# A nanobody against desulfoferrodoxin, residue by residue

Desulfoferrodoxin is a non-heme iron protein that helps anaerobic microbes dispose of superoxide. The site considered here was a patch of its β-strands and adjoining loops, with exposed backbone lying among charged and nonpolar side chains.

Target sequence, possibly a single domain of the protein: MARFGDSVNPPEKEGKEKHVPQIEAPSKVKAGEPFQVTVIVGKEVPHPNTVEHHIKWIQVYSKEDGPRGLVHVATFDLGPTYAEPRVTFTMKLEKSSTLYVLEYCNVHGVWDNSFKIEVE

Starting nanobody sequence: QVQLVETGGGLVQPGGSLRLSCTASGFTLSSYAMNWVRQAPGKGLEWLSGILGLSGITYYADSVKGRFTISRDNAKNTLYLQMNSLQPDDTAVYFCAKNPQPASFSKDVDDFDIWGQGTQVTVSS

This is the structural model for those sequences.
């Protein structure tokens, strides 16, 4: 049976960082204490931002250690030509988690990346 | 060869200012979170400030907030700490230090992988 993740473009598929969403966050946080996360697409090699070819959205999910599945954290819907694919937002965690980030290029599809955060 | 080298320490009178520099070689400074840390005589290491590689967001310990400013010059591969309104209890050896992973940030001095040799700052009449 085919799974959604089988059709998502992983970081290793791209030879340069044009589509890979780069994630910057603290590797360790205190439970309940706010921290900032930054996601950028195309930092090293800029992605086009035209009506015809752009990064349309960035989505962030959290997978807590334990039995719970993915939880939605934030979605950033980007206006083509106006919004660059670079977002910074504030979040909190109660348990150690892996952040999963998706971004959508209207020409080249959905790409993902992940980042582990330990709660102490 | 990966290296961090601090300069700019010295003797300054209370209320004075100094600018510390930290030049990196063997890696791109802006790819990593970079930090300033100090050790006062007889004291442990105190994290002072950090600048994140990807975002450029800066953080400060409460003890130096408003007086110290972290910055970097990517063309020179150099980190700076502007220190204003210095007082005798700012006397310490000042180090720059690197977080080990790109795009990851920690204030825990035990997590830092590359350290400079330190530069002495003395605030005295």
């Amino acid at each position: 049976m085919a799974r959604f993740g089988d059709s998502v473009n992983p970081p290793e598929k791209e030879g340069k960082e044009k589509h890979v969403p780069q994630i910057e966050a603290p590797s360790k946080v205190k439970a309940g204490e706010p921290f900032q996360v930054t996601v950028i697409v195309g930092k090293e090699v800029p992605h086009p931002n035209t009506v015809e070819h752009h990064i349309k959205w960035i989505q962030v999910y959290s997978k807590e250690d334990g039995p719970r599945g993915l939880v939605h954290v934030a979605t950033f819907d980007l206006g083509p030509t106006y919004a660059e694919p670079r977002v910074t937002f504030t979040m909190k965690l109660e348990k150690s988690s892996t952040l999963y980030v998706l971004e959508y290029c209207n020409v080249h599809g959905v790409w993902d990346n992940s980042f582990k955060i330990e709660v102490e | 060869q990966v290296q961090l080298v601090e300069t700019g320490g010295g003797l300054v009178q209370p209320g004075g200012s100094l600018r510390l520099s930290c030049t990196a070689s063997g890696f791109t400074l802006s790819s990593y979170a970079m930090n300033w840390v100090r050790q006062a005589p007889g004291k442990g290491l105190e994290w002072l400030s950090g600048i994140l590689g990807l975002s450029g967001i800066t953080y400060y310990a409460d003890s130096v907030k408003g007086r110290f400013t972290i910055s970097r010059d990517n063309a020179k591969n150099t980190l700076y700490l502007q220190m204003n309104s210095l007082q005798p209890d700012d006397t310490a050896v000042y180090f720059c230090a690197k977080n080990p992973q790109p795009a990851s940030f920690s204030k825990d001095v035990d997590d830092f992988d590359i350290w400079g040799q330190g530069t002495q700052v003395t605030v005295s009449s």

All structures and binding effects described here were computed, and none was measured. Numbering runs sequentially along each chain and follows no antibody scheme.

In the starting model, the nanobody's CDR2 loop gathered around target E24, while CDR3 ran along target A25 to K28. A script chose the replacements, and each trial was compared with the best design up to that point, called the reference.

## CDR2 and CDR3 along the target's strands

Trial 1 made I57→P + S104→Y, and predicted affinity for the target decreased sharply. In the reference, I57 in CDR2 had only grazed target Q36, T38 and T88, while S104 in CDR3 rested against target F115. The variant could not be placed reliably on the target. Proline may have distorted CDR2, or tyrosine may have been too bulky beside F115, but the trial did not separate the two.

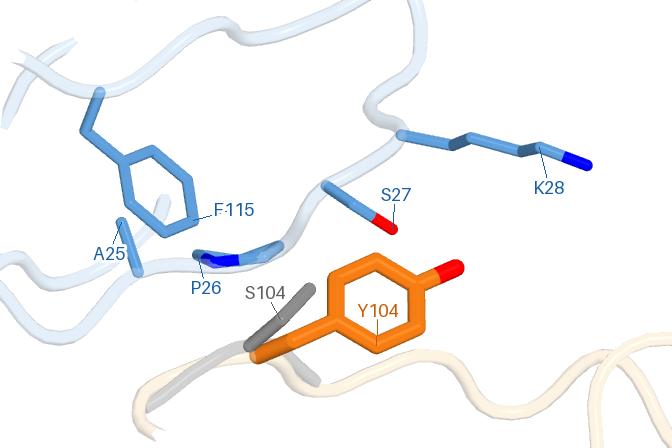
S104→Y laid onto the reference pose, with the old side chain in gray, the new one in orange, and target A25, P26, S27, K28 and F115 in blue. Only one of the repeated predictions is pictured each time, with dashes for its possible hydrogen bonds; the text goes by what most predictions agree on, which may be fewer bonds.

In trial 2, the G53→H variant looked like a worse binder than the reference in the prediction. G53 in CDR2 had hydrogen-bonded through its backbone to target E24, and with histidine no dependable arrangement emerged. A backbone lying this close to the target may leave little room for a ring.

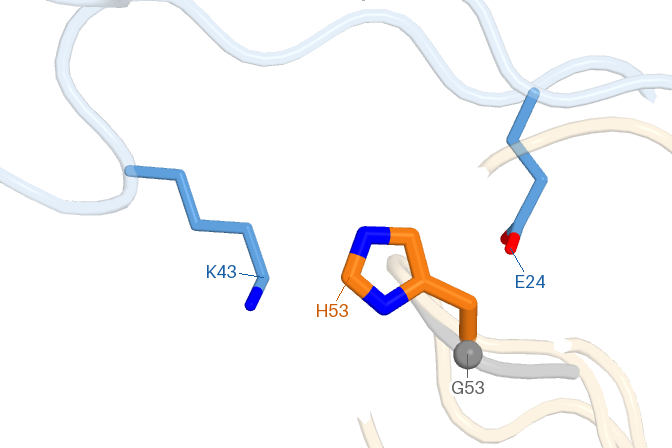
G53→H shown with target E24 and K43.

## CDR1 at the rim

What S31→D produced in trial 3 was essentially unaltered predicted binding. S31 in CDR1 had no consistent partner, and the aspartate ended up near the similarly negative target E44. It gained no attractive contact, and any repulsion apparently cost little. The starting design remained the reference.

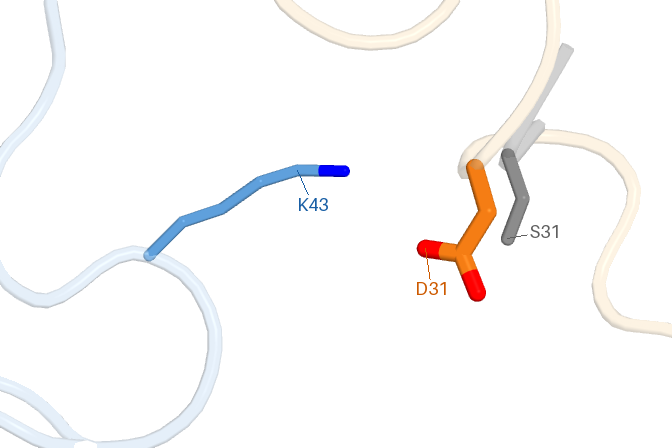
S31→D shown with target K43.

## The stretch from target E24 to K28

Trial 4 examined L52→M + S106→N, and the result was a gain in predicted binding. In CDR2, L52 had leaned on target E24, whereas the longer, more flexible methionine also reached A25 and P26. In CDR3, S106 had hardly met target S27, but asparagine hydrogen-bonded to it and lay against K28. Binder L54 meanwhile lost touch with target Q22. Either replacement, or both, could explain the gain, and both were carried forward in the new reference.

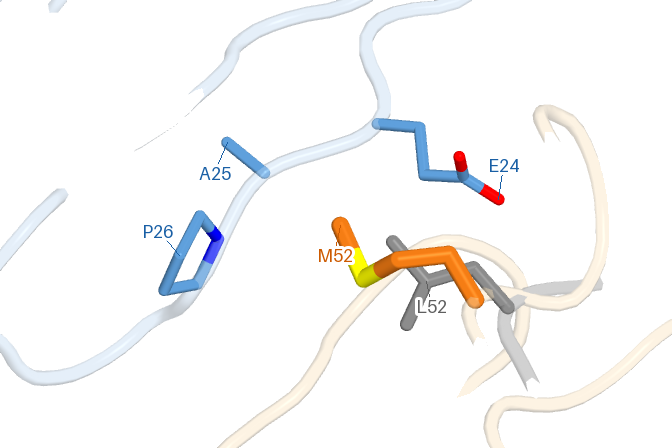
L52→M shown with target E24, A25 and P26.

Computed for F105→R in trial 5: much weaker binding. F105 in CDR3 had formed backbone-to-backbone hydrogen bonds with target A25 and S27 while resting on P26. Arginine could in principle make the same backbone bonds, yet the variant had no convincing pose. This suggested that the side chain mattered too, as aromatic rings sit well against proline and could hold the backbone in register.

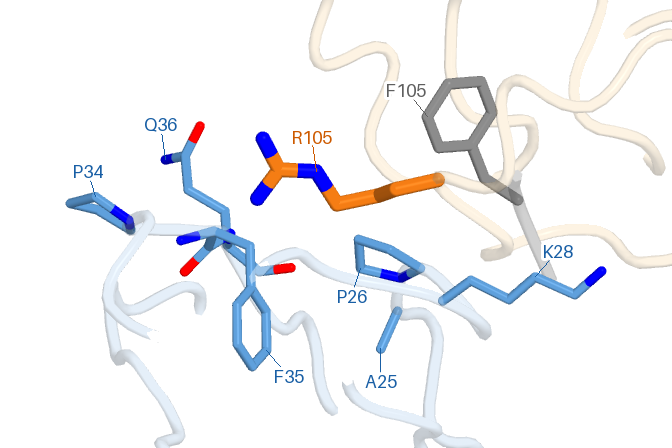
F105→R laid onto the reference pose, with target A25, P26, K28, P34, F35 and Q36.

With G53→A + S104→R in trial 6, binding deteriorated in the model. A53 kept the backbone hydrogen bond to target E24, and R104 still lay against target F115. Elsewhere, binder L54 regained target Q22, while binder N106 lost its contact with target K28. These modest shifts did not clearly explain the loss, and neither replacement could be blamed alone.

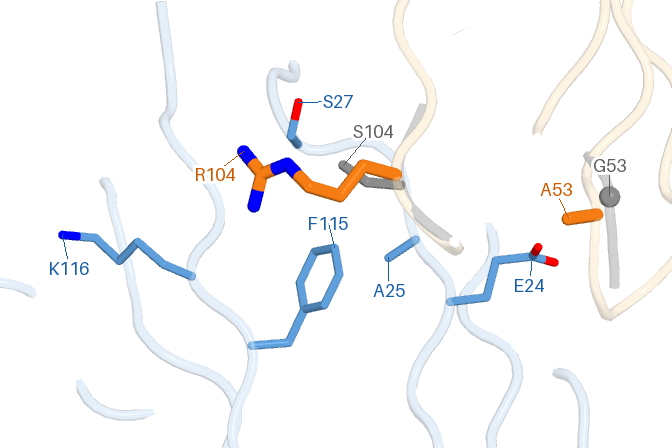
G53→A + S104→R shown with target E24, A25, S27, F115 and K116.

## The flank beside target Q36 and P26

Trial 7 introduced I57→N, and predicted affinity decreased. In this reference, binder I57 sat against target Q36, while the asparagine variant's position was uncertain. The two side chains are similar in size, so the loss plausibly came from trading a nonpolar surface for an amide that is costly to take out of water.

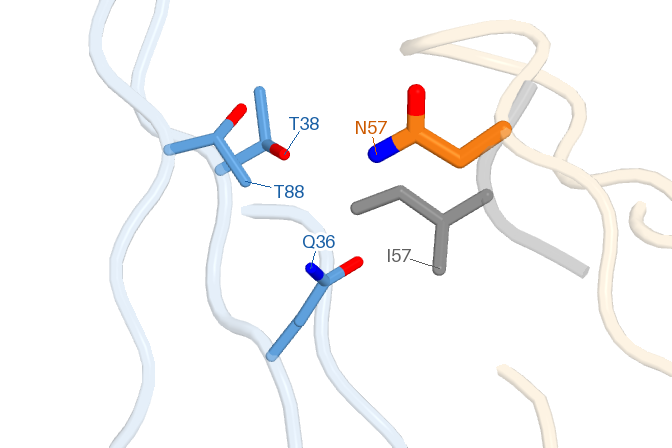
I57→N shown with target Q36, T38 and T88.

The Y59→S variant of trial 8 looked, by computation, like a far worse binder than the reference. Y59 in CDR2 had hydrogen-bonded to target Q36 in the starting design, but by now only brushed P26 and Q36. The serine variant yielded no trustworthy complex. Such light contacts did not explain so large a loss, though the ring may have supported the neighboring binder loops.

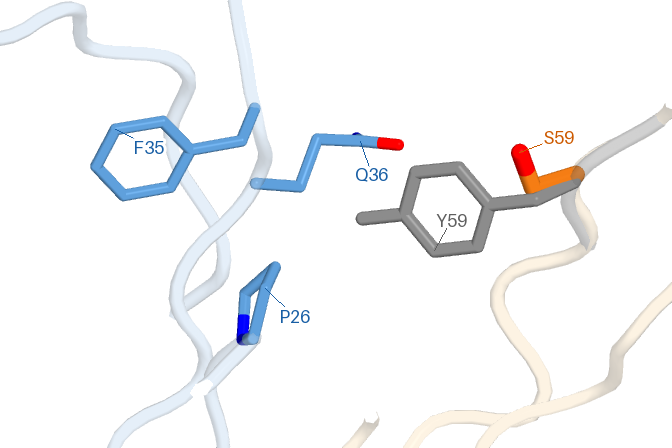
Y59→S laid onto the reference pose, with target P26, F35 and Q36.

In trial 9, F105→H produced much weaker predicted binding. The phenylalanine's contact with target P26 and its backbone bonds to A25 and S27 gave way to an unresolved interface. Histidine is aromatic but smaller and more polar, so this result and the arginine one together pointed to a need for a hydrophobic ring.

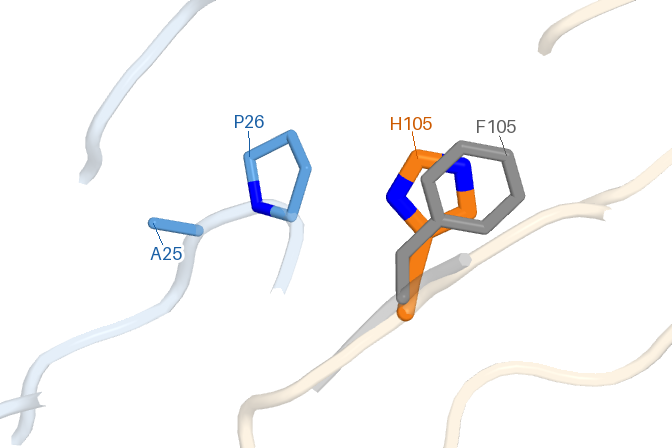
F105→H shown with target A25 and P26.

## The loop tips around target E24 and S27

Trial 10 tested S55→R + F105→P, and the result was a large loss in modelled binding. S55 in CDR2 had hydrogen-bonded to target E24 through both backbone and side chain, and touched T38. The variant found no clear placement. Arginine may have crowded that spot, while proline removed both the aromatic ring and the backbone NH of binder position 105. Either could have been enough.

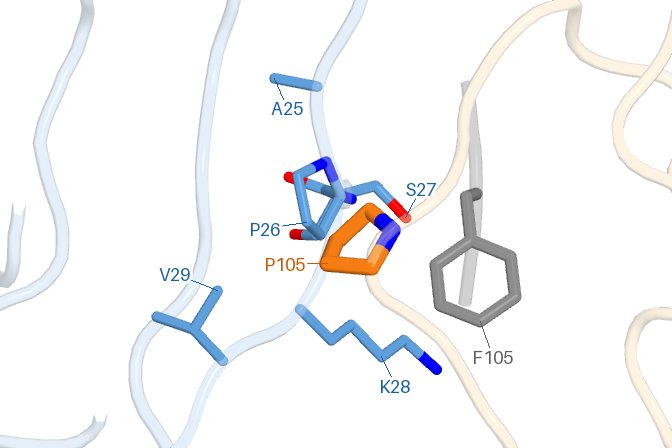
F105→P laid onto the reference pose, with target A25, P26, S27, K28 and V29.

Computed for L54→Q in trial 11: far weaker binding. L54 in CDR2 had nestled among target E24, I40 and K43, with a backbone hydrogen bond to E24. The glutamine variant could not be positioned with confidence. Leucine probably suited this patch because isoleucine and the carbon stems of charged residues together offer a nonpolar surface.

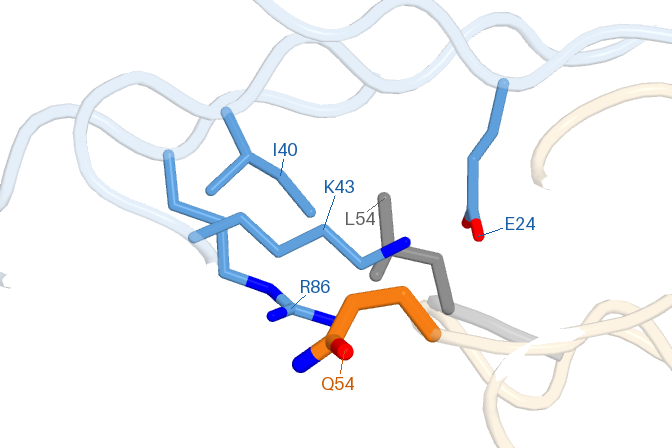
L54→Q shown with target E24, I40, K43 and R86.

For N106→E in trial 12, binding was predicted to deteriorate severely. Binder N106 had hydrogen-bonded to target S27 and rested against K28. A glutamate near a lysine might seem attractive, but no reliable pose showed such a pairing. The longer side chain, which cannot donate a hydrogen bond as an amide can, may have fitted poorly beside S27.

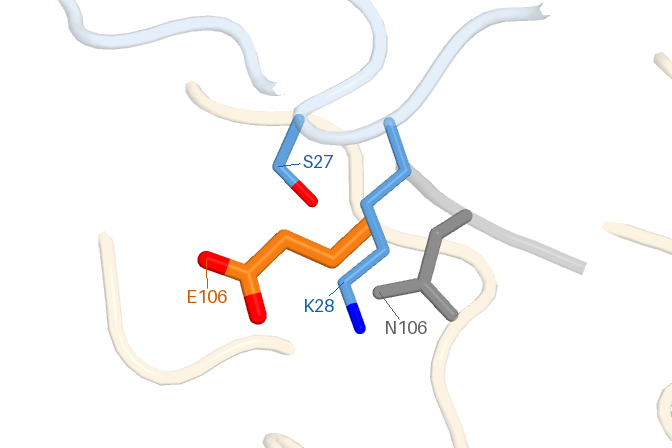
N106→E shown with target S27 and K28.

Trial 13 combined S55→Y + I57→S, and predicted affinity fell steeply. Tyrosine replaced the small serine that had bonded to target E24, and the new serine removed the nonpolar bulk against target Q36. No settled interface was found. Both changes were plausible causes, and their shares remained unknown.

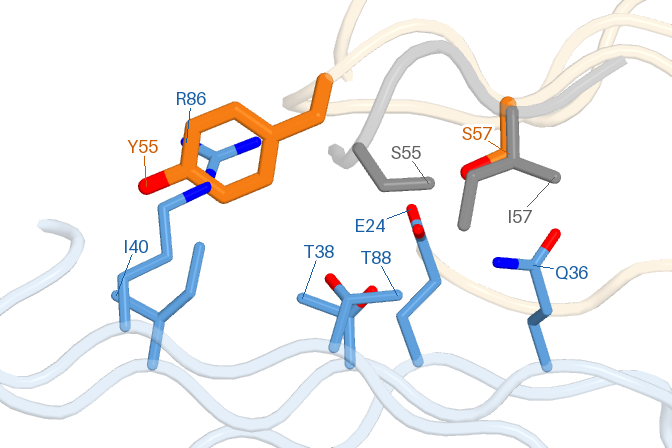
S55→Y + I57→S laid onto the reference pose, with target E24, Q36, T38, I40, R86 and T88.

## CDR1 and target K43

Trial 14 applied S31→D to the reference carrying M52 and N106, and in the model the variant looked like a better binder. S31 had still lacked a steady partner. The aspartate again lay near target E44, but this time it also formed a salt bridge with target K43.

That attraction probably accounted for the difference from trial 3, perhaps because the intervening replacements had subtly shifted how the nanobody sat. D31 joined the reference.

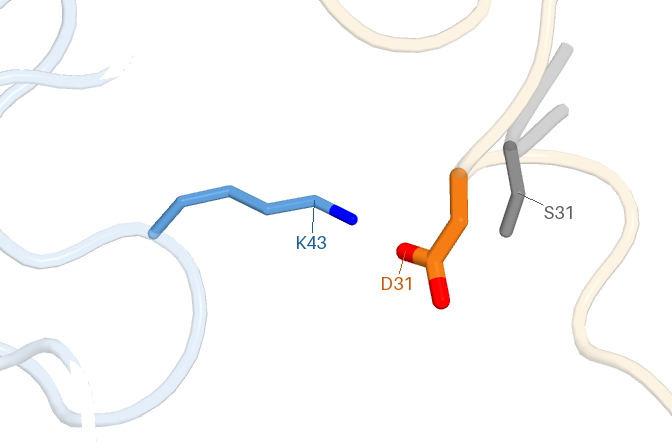
S31→D shown beside target K43.

## Beside target A25 and P26

What A103→G produced in trial 15 was tighter predicted binding. A103 in CDR3 had touched target E24 and made a backbone-to-backbone hydrogen bond with A25, and glycine kept only the bond. CDR2 adjusted too: L54 gained packing against target R86 but lost it against E24 and K43, and S55 no longer lay against target T38.

The contacts alone did not explain the gain, although glycine's flexibility may have let the backbone pair with less strain. G103 was carried forward.

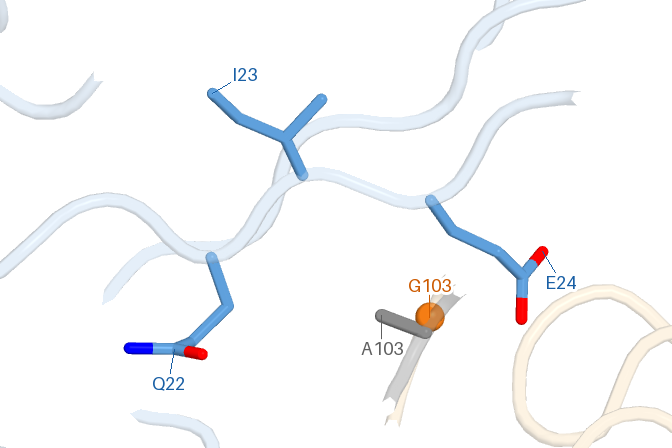
A103→G shown with target Q22, I23 and E24.

Trial 16 examined Y59→R, and the result was a large predicted loss relative to the reference. Binder Y59 had only skimmed target P26, yet the arginine variant had no well-defined pose. As with serine, the direct contacts were too slight to explain this, which fitted a structural role for the ring.

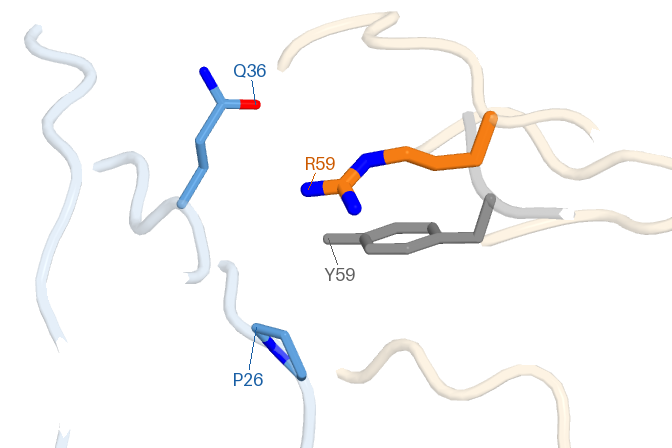
Y59→R shown with target P26 and Q36.

## The whole interface

The best design overall carried L52→M + S106→N + S31→D + A103→G. Its predicted binding was far better than the starting design's, and its interface was modelled with moderate confidence.

Final nanobody sequence: QVQLVETGGGLVQPGGSLRLSCTASGFTLSDYAMNWVRQAPGKGLEWLSGIMGLSGITYYADSVKGRFTISRDNAKNTLYLQMNSLQPDDTAVYFCAKNPQPGSFNKDVDDFDIWGQGTQVTVSS

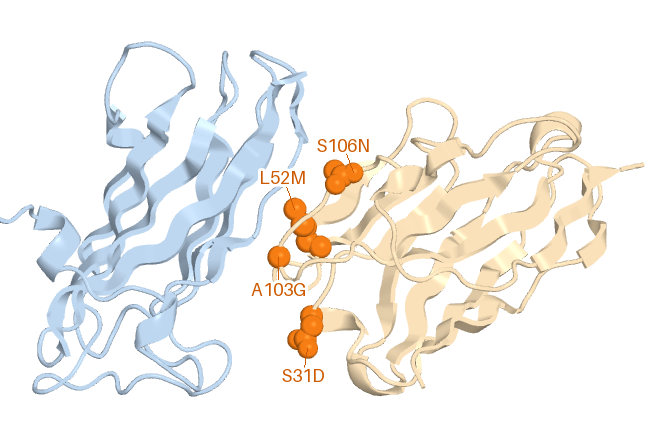
The whole final complex, with the target in pale blue, the binder in pale orange, and the side chains that differ from the start as orange spheres.

The predictions favored a binder that followed the target from E24 to K28. In CDR2, the backbones of G53, L54 and S55 and the hydroxyl of S55 held target E24, with nonpolar M52, L54 and I57 covering the surrounding surface. In CDR3, the backbones of flexible G103 and hydrophobic F105 paired with the target's backbone, F105 rested on target P26, and the neutral N106 bonded to target S27.

At the edges, the models favored acidic residues that could reach a lysine. Binder D108 and D111 paired with target K28. Binder D31 helped when it reached target K43, although that bridge was not among the final model's steady contacts.

The predictions argued against polar or charged replacements at binder positions 54, 57 and 105, histidine at 53, and glutamate at 106. Bulky residues at 55 and 104 also fared poorly, but were tried only alongside other changes. Tyrosine was best kept at 59, however lightly it touched the target.